# Mutating a minibinder against an archaeal HTH hxlR-type domain-containing protein

Target sequence: MVPHSHGNGVCNCPIETSMVHIGRKWSINILRDLFSGRKRFKDFLDANPKLSTKMLSARLKELERDRFIEKKVVSTTPLIAEYGLTQKGRALDRILYELSVFSINHCCDEVGRLTPAQKEKALSEVREMLGL

Starting minibinder: SEELEELVISLYELIDIFEMPDLNEEMLKSLLKQAKKSKKAYKKVYKELKKNSGVSKAEYKKRIKEFEKLIEKIKKRIKRVKKENKKNQ

Computed backbone of the complex, before any changes:
């Protein structure tokens, strides 16, 4: 018996395993927002106008269950909680950076308008947000 | 209405906090006060805006039930925490 693996045995595809955790709609957006300093339930809704409260609640629960994020009380009167990245969640920094590299080089500049300097400036801003 | 929408967001934030596993009695009492205040504000704003609220009477009743459900859950959890605290004294 192999109770901890995907399918019939051991995880065969690390990419697929990663996507189980971060490939759901809005999950990456919420993680990005945490890197940029957003911490409260409302902050995520403000940053993502099409995100519903129900969807946000579900994604936050999933990310917390999988230990990418944690919720901490920062005030008791009034009771206020904030989300933060765990050590596991912070390990996504390089993944988010490489997604940005791909997008800036191949998706955001489909008509060739961006100079190398503009691309580097954009990537530098991403590195700063991620703490790289 | 933006005011009513913000209060619904507050409701969901309060529900999210309530689901934390290790809230103590003081925290739960604070959460209860917050939930009661938000319910009162929702009723007040709805009544003041009436047909200009953009919220049907059915939606209003649903939201009030959601606030009441949360308040009852918090009260029950306070009772359980009080019982556990006495047991551990």
């Amino acid at each position: 018996m192999v109770p901890h693996s995907h399918g019939n045995g051991v995880c065969n595809c690390p990419i697929e395993t990663s996507m189980v955790h971060i490939g759901r709609k809005w999950s990456i957006n919420i993680l990005r927002d945490l890197f940029s300093g957003r911490k409260r339930f409302k902050d995520f809704l403000d940053a993502n106008p099409k995100l519903s409260t129900k969807m946000l609640s579900a994604r936050l629960k999933e990310l917390e269950r999988d230990r990418f994020i944690e919720k901490k009380v920062v005030s008791t009167t009034p009771l206020i909680a904030e989300y933060g990245l765990t050590q596991k969640g912070r390990a996504l920094d390089r993944i988010l950076y490489e997604l940005s590299v791909f997008s800036i080089n191949h998706c955001c500049d489909e008509v060739g308008r961006l100079t190398p300097a503009q691309k580097e400036k954009a990537l530098s801003e991403v590195r700063e947000m991620l703490g790289l | 209405s933006e005011e009513l929408e913000e209060l619904v967001i507050s409701l969901y934030e309060l529900i999210d906090i309530f689901e934390m596993p290790d809230l103590n009695e003081e925290m739960l009492k604070s959460l209860l006060k917050q939930a009661k205040k938000s319910k009162k504000a929702y009723k007040k704003v709805y009544k003041e805006l009436k047909k200009n609220s953009g919220v049907s009477k059915a939606e209003y009743k649903k939201r009030i039930k959601e606030f009441e459900k949360l308040i009852e859950k918090i009260k029950k959890r306070i009772k359980r925490v009080k019982k556990e605290n006495k047991k551990n004294q």

All structures and binding effects described here are computed, and none is measured.

## Binder helix 1 and the adjoining loop

Q: Is the I15M, M20I mutant predicted to bind better or worse than the starting design, the current lead?

A: Neither; about the same, so the lead stays. Binder position 15, in helix 1, makes no lasting contact with either side chain. In the loop, Met20 lies against target Lys71, Lys72 and Val73, whereas the shorter isoleucine reaches only Lys71. That extra reach appears dispensable.

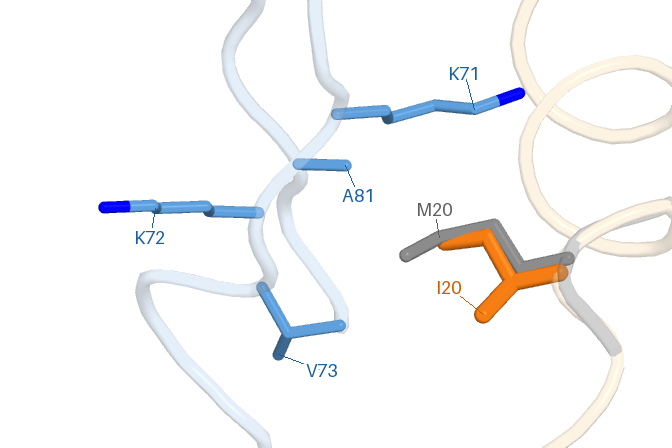
M20I beside target Lys71, Lys72, Val73 and Ala81, with the old side chain gray, the new one orange and target residues blue. Each close-up shows one of several predicted models, with close polar atoms joined by dashes; the text counts only contacts that most of the models share.

Q: Do Y12N and E19Y undermine what the current lead does well?

A: Yes, predicted binding falls sharply. In binder helix 1, Tyr12 rests on target Phe41 and Thr53. Asparagine still meets Phe41 and hydrogen-bonds to Thr53, but offers much less surface. Glu19 forms a salt bridge with target Lys61, while tyrosine there finds no steady partner. Either change could be responsible.

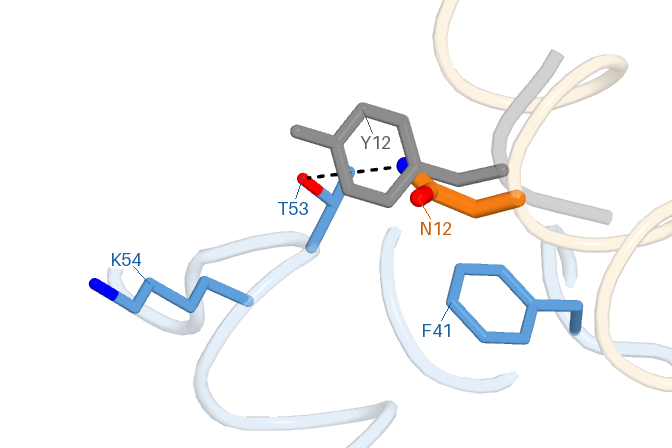
Y12N with target Phe41, Thr53 and Lys54.

Q: What affinity change is expected from D16L, M27H and A58G?

A: An increase, and this mutant becomes the current lead. Binder Asp16 touches target Phe41 and Tyr83, with a hydrogen bond to Tyr83 and a salt bridge to Lys71. Leucine gives up Tyr83 and the salt bridge, keeps Phe41 and a backbone hydrogen bond to Lys71, and adds Ser57 and Lys61. A nonpolar side chain may suit this spot because burying a charge is costly.

In helix 2, His27 retains methionine's contacts with target Thr76 and Leu79 and adds Val73. Position 58, in helix 3, stays off the target. Binder Ile9 also gains target Phe41, and binder Glu26 gains Thr76. No single mutation can be given the credit.

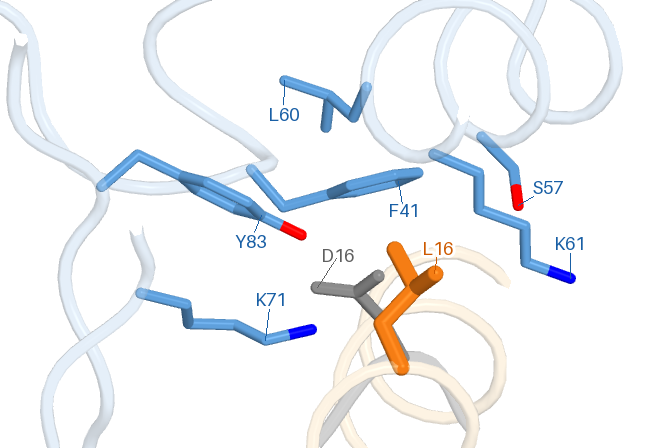
D16L among target Phe41, Ser57, Leu60, Lys61, Lys71 and Tyr83.

Q: How does the L7A, F18L mutant compare with the current lead in predicted affinity?

A: It outperforms the lead and replaces it, so both mutations join the previous three. These helix 1 positions make no steady target contact before or after, and the contacts do not explain the gain. Smaller side chains might alter how the binder's own helices settle together.

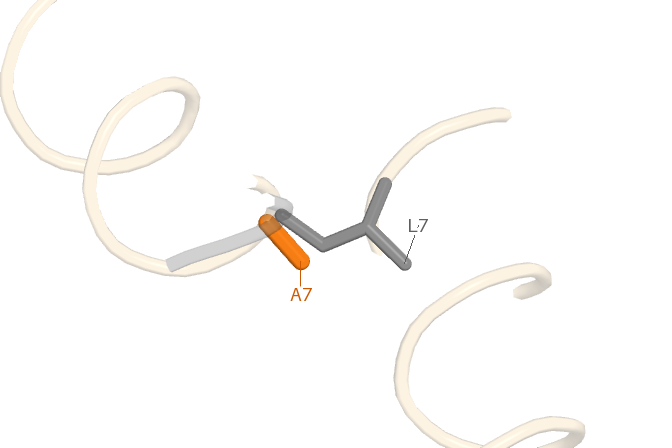
L7A, with no target residue near enough to draw.

## The face toward the target's 76–79 loop, and outlying positions

Q: Do E6K, E13Y and S30Q make the modelled binder stickier?

A: No, less sticky. Binder position 6 stays clear of the target. Tyr13 keeps Phe41 and hydrogen-bonds to the backbone of target Ala81, but loses the salt bridge from Glu13 to target Arg40. In helix 2, Ser30 hydrogen-bonds to the backbone of target Thr76 and Leu79, whereas glutamine only leans on Thr76 and Thr77. Binder Gln34 also loses target Pro78. The new contacts seem a poor trade for the old polar links.

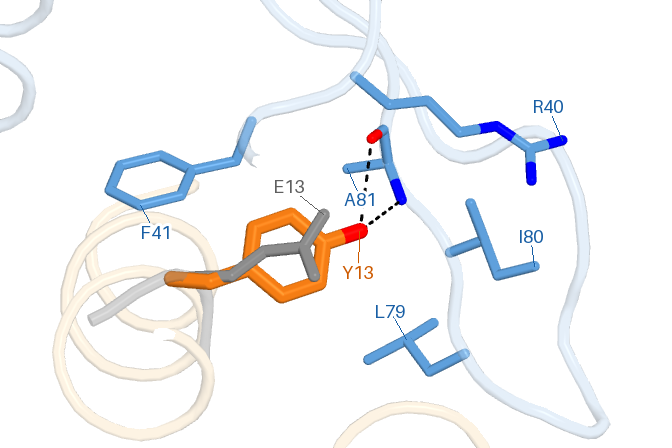
E13Y near target Arg40, Phe41, Leu79, Ile80 and Ala81.

Q: Do E25Q, K37S and K57E leave predicted binding better or worse?

A: Neither; it looks about equal, and the lead is unchanged. Binder positions 25 and 37 in helix 2 and 57 in helix 3 never settle against the target, which probably explains why their charges can change.

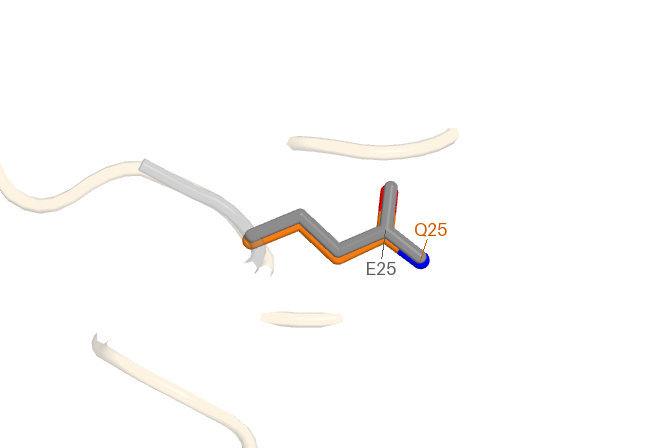
E25Q, with no target residue close enough to show.

Q: Would the K40R, K62E mutant be expected to bind better or worse than the current lead?

A: About the same, so it is not adopted. One mutation preserves a positive charge in binder helix 2, and the other reverses one in helix 3. Neither site engages the target in either form.

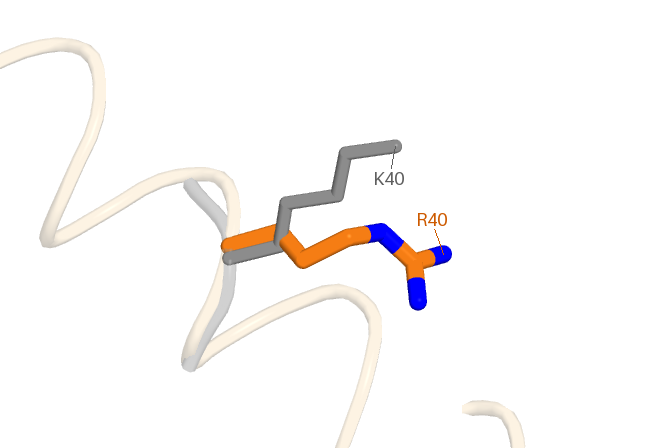
K40R, with no target residue in drawing range.

## Along the contact faces of helices 1 and 2

Q: Do E6A and E19P undermine the current lead's modelled hold on the target?

A: Yes, they weaken it. Binder position 6 again contacts nothing. Pro19 loses the salt bridge to target Lys61, and binder Ile9 slips off target Phe41. Proline also lacks the backbone NH used in helical hydrogen bonding, so distortion may add to the cost of the missing charge.

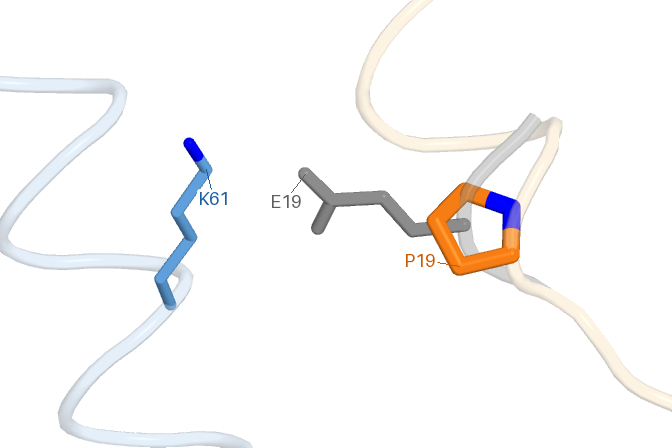
E19P with target Lys61.

Q: What is the expected affinity change for I9S with S30Y?

A: A large decrease. In helix 1, binder Ile9 nestles against target Phe41, Lys42 and Leu45, while small, polar serine only grazes Phe41, Leu45 and Thr53. Tyr30 spreads across target residues 76 to 79 but forfeits serine's backbone hydrogen bonds.

Binder Leu16 gains target Leu60, yet binder Tyr12, Glu26 and His27 lose target Phe41, Thr76 and Leu79, respectively. Both helices appear to sit less well.

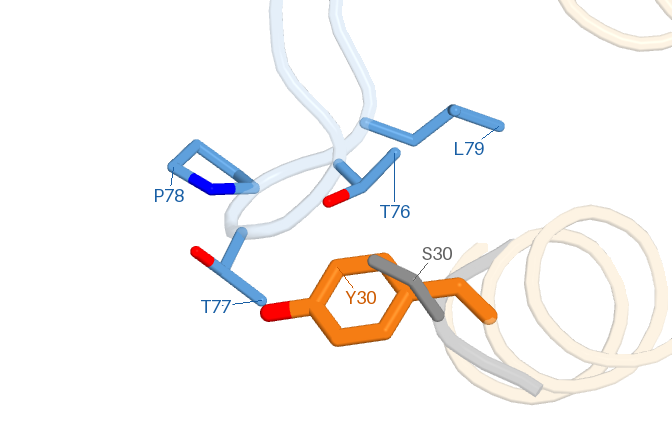
S30Y against target Thr76, Thr77, Pro78 and Leu79.

Q: How does the predicted affinity of the I9V, L23W mutant compare with that of the current lead?

A: It falls far short. Val9, one carbon smaller than isoleucine, keeps target Phe41 and Leu45 but loses Lys42. In the binder's loop, Leu23 only brushes target Val73, whereas tryptophan presses on Val73 and Leu79. Binder Met20 loses target Lys72, and binder Glu26 loses Thr76. The bulky ring may displace its neighbors, though its effect cannot be separated from that of valine.

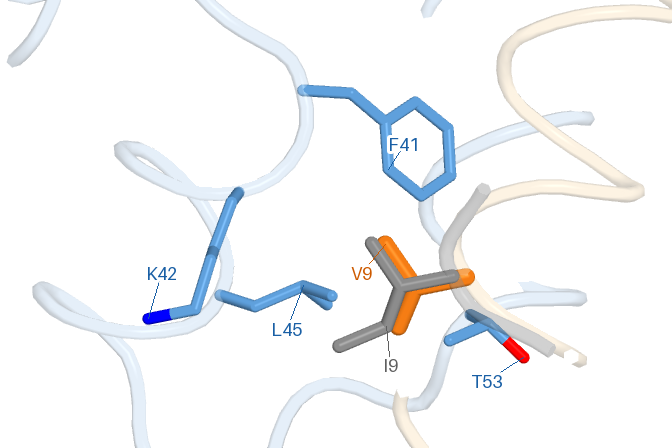
I9V with target Phe41, Lys42, Leu45 and Thr53.

Q: Are M20I, K37S and K61E predicted to make the binder stickier?

A: No, about equally sticky, and the lead stands. Ile20 again touches only target Lys71, and binder positions 37 and 61 remain out of contact. Binder His27 gains a hydrogen bond to target Thr76, while binder Glu19 comes near the like-charged target Glu64. These shifts may cancel or may both be minor.

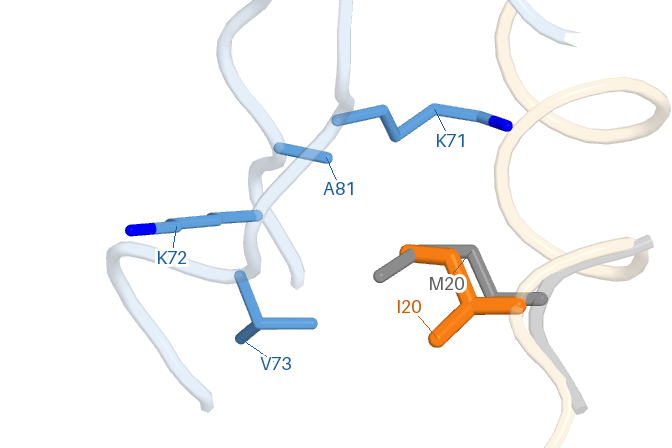
M20I near target Lys71, Lys72, Val73 and Ala81.

Q: Do E6R and L23A leave the modelled binding better or worse?

A: Much worse. Binder position 6 still has no partner, and Ala23 loses leucine's faint contact with target Val73. Binder Glu19 gains packing against target Lys61, but binder Glu26 loses target Thr76 and binder Ser30 loses its hydrogen bond to Leu79.

Since tryptophan at 23 also accompanies a steep drop, leucine may be the size that positions the loop and helix 2. A contribution from Arg6 remains possible.

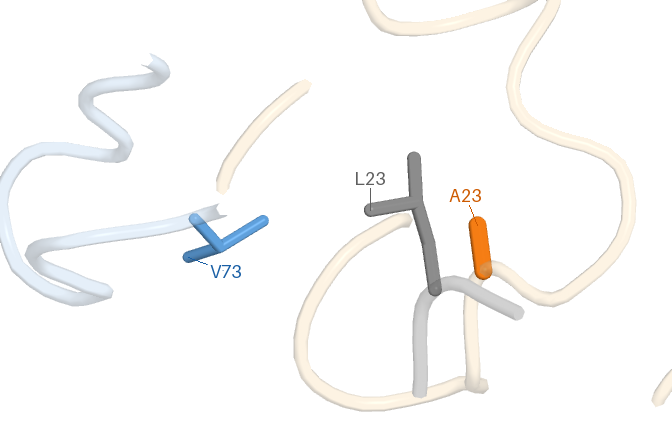
L23A with target Val73.

## The face toward target Phe41 and Lys61

Q: Is the Y12Q, L16V, E19D mutant expected to bind better or worse than the current lead?

A: Far worse. In the lead, binder Tyr12 covers target Phe41, Thr53, Lys54 and Ser57, and glutamine keeps only the first two. Val16 touches just target Lys71, giving up Phe41, Ser57, Lys61 and the backbone hydrogen bond. Asp19 retains the negative charge but makes no salt bridge to Lys61. All three side chains are shorter, which suggests that reach matters along this face.

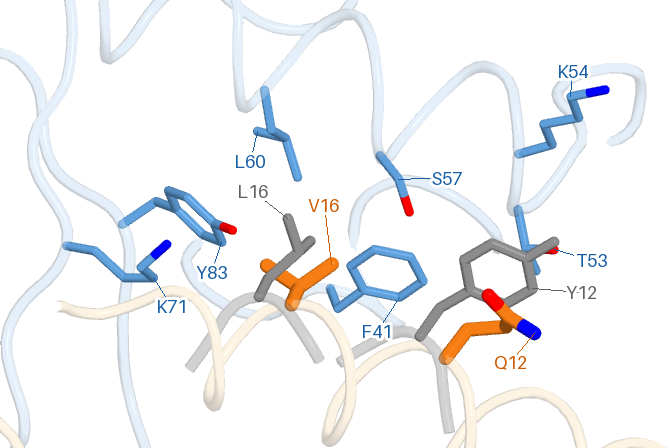
L16V and Y12Q with target Phe41, Thr53, Lys54, Ser57, Leu60, Lys71 and Tyr83.

Q: Do E19Q and S30T undermine what the current lead does well?

A: Yes, predicted binding declines. Binder Gln19 reaches target Lys61 but, being neutral, cannot form a salt bridge. Thr30 rests on target Pro78 and Leu79 without serine's backbone hydrogen bonds, perhaps because its extra methyl group misaligns the hydroxyl. Binder Glu26 also loses target Thr76. Each conservative swap removes a specific polar interaction.

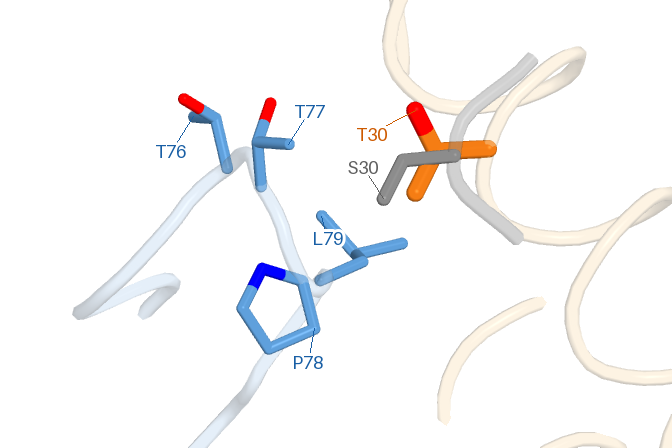
S30T beside target Thr76, Thr77, Pro78 and Leu79.

Q: What affinity change is expected for Y12I with E19V?

A: A large decrease. Binder Ile12 keeps target Phe41 and Thr53 but misses Lys54 and Ser57, and binder Leu16 loses Ser57 as well. Val19 makes no lasting contact with Lys61. Hydrophobicity alone seems not to replace the tyrosine ring, although every mutant at 12 also changes 19, so their costs stay entangled.

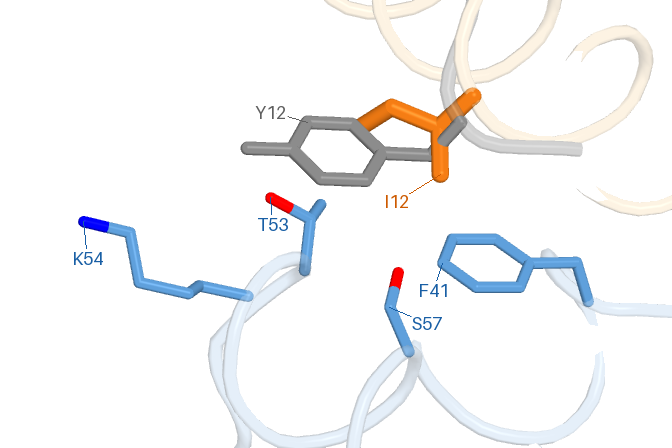
Y12I with target Phe41, Thr53, Lys54 and Ser57.

Q: How does the I9P, M20I mutant compare with the current lead in predicted affinity?

A: It falls far short. Binder Pro9 loses all of isoleucine's contacts, and Ile20 again keeps only target Lys71. Binder Leu16 gains target Leu60 and binder His27 hydrogen-bonds to Thr76. However, binder Tyr12 loses target Phe41, binder Glu13 its salt bridge to Arg40, and binder Gln34 its contact with Pro78.

M20I appears in two neutral mutants, so proline is the likely cause, through lost packing and perhaps a disturbed helix 1.

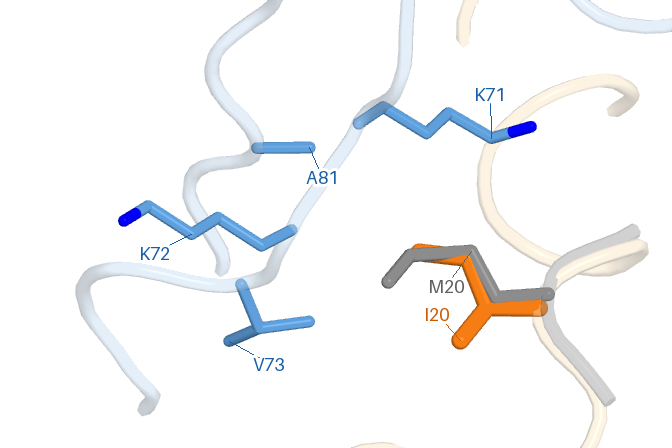
M20I with target Lys71, Lys72, Val73 and Ala81.

## What this target wants from a binder

The best design carries L7A, D16L, F18L, M27H and A58G. It is predicted to bind better than the start, with a confidently modelled interface.

Final sequence: SEELEEAVISLYELILILEMPDLNEEHLKSLLKQAKKSKKAYKKVYKELKKNSGVSKGEYKKRIKEFEKLIEKIKKRIKRVKKENKKNQ

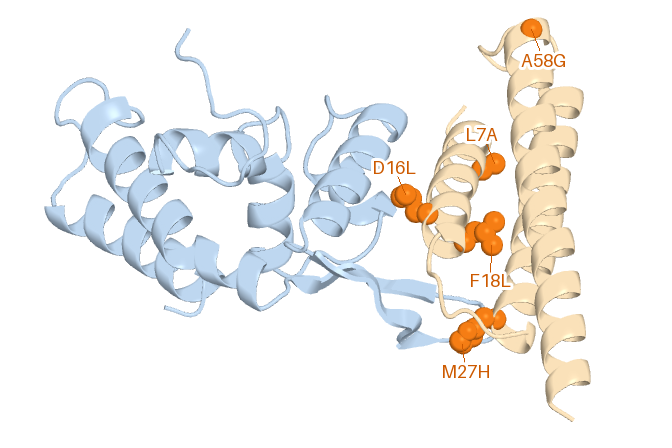
The final complex, with the target pale blue, the binder pale orange and side chains that differ from the start as orange spheres.

On binder helix 1, the predictions favor substantial nonpolar or aromatic side chains around target Phe41: Ile9, Tyr12 and Leu16. Glutamates at 13 and 19 supply the charge and length to pair with target Arg40 and Lys61.

Target Leu79 is the other hub, contacted by binder His27, Ser30 and Gln34, and by the untested Ile17 and Leu31. Here the predictions favor small, polar serine at 30, which hydrogen-bonds to the target backbone, and medium-sized leucine at 23. Binder position 20 accepts methionine or isoleucine, and several outlying positions tolerate changes of charge.

The predictions argue against proline in helix 1, smaller side chains at 9, 12 or 16, loss of either salt bridge, and added bulk at 30. Because every mutant combines changes, these preferences are inferred from recurring patterns.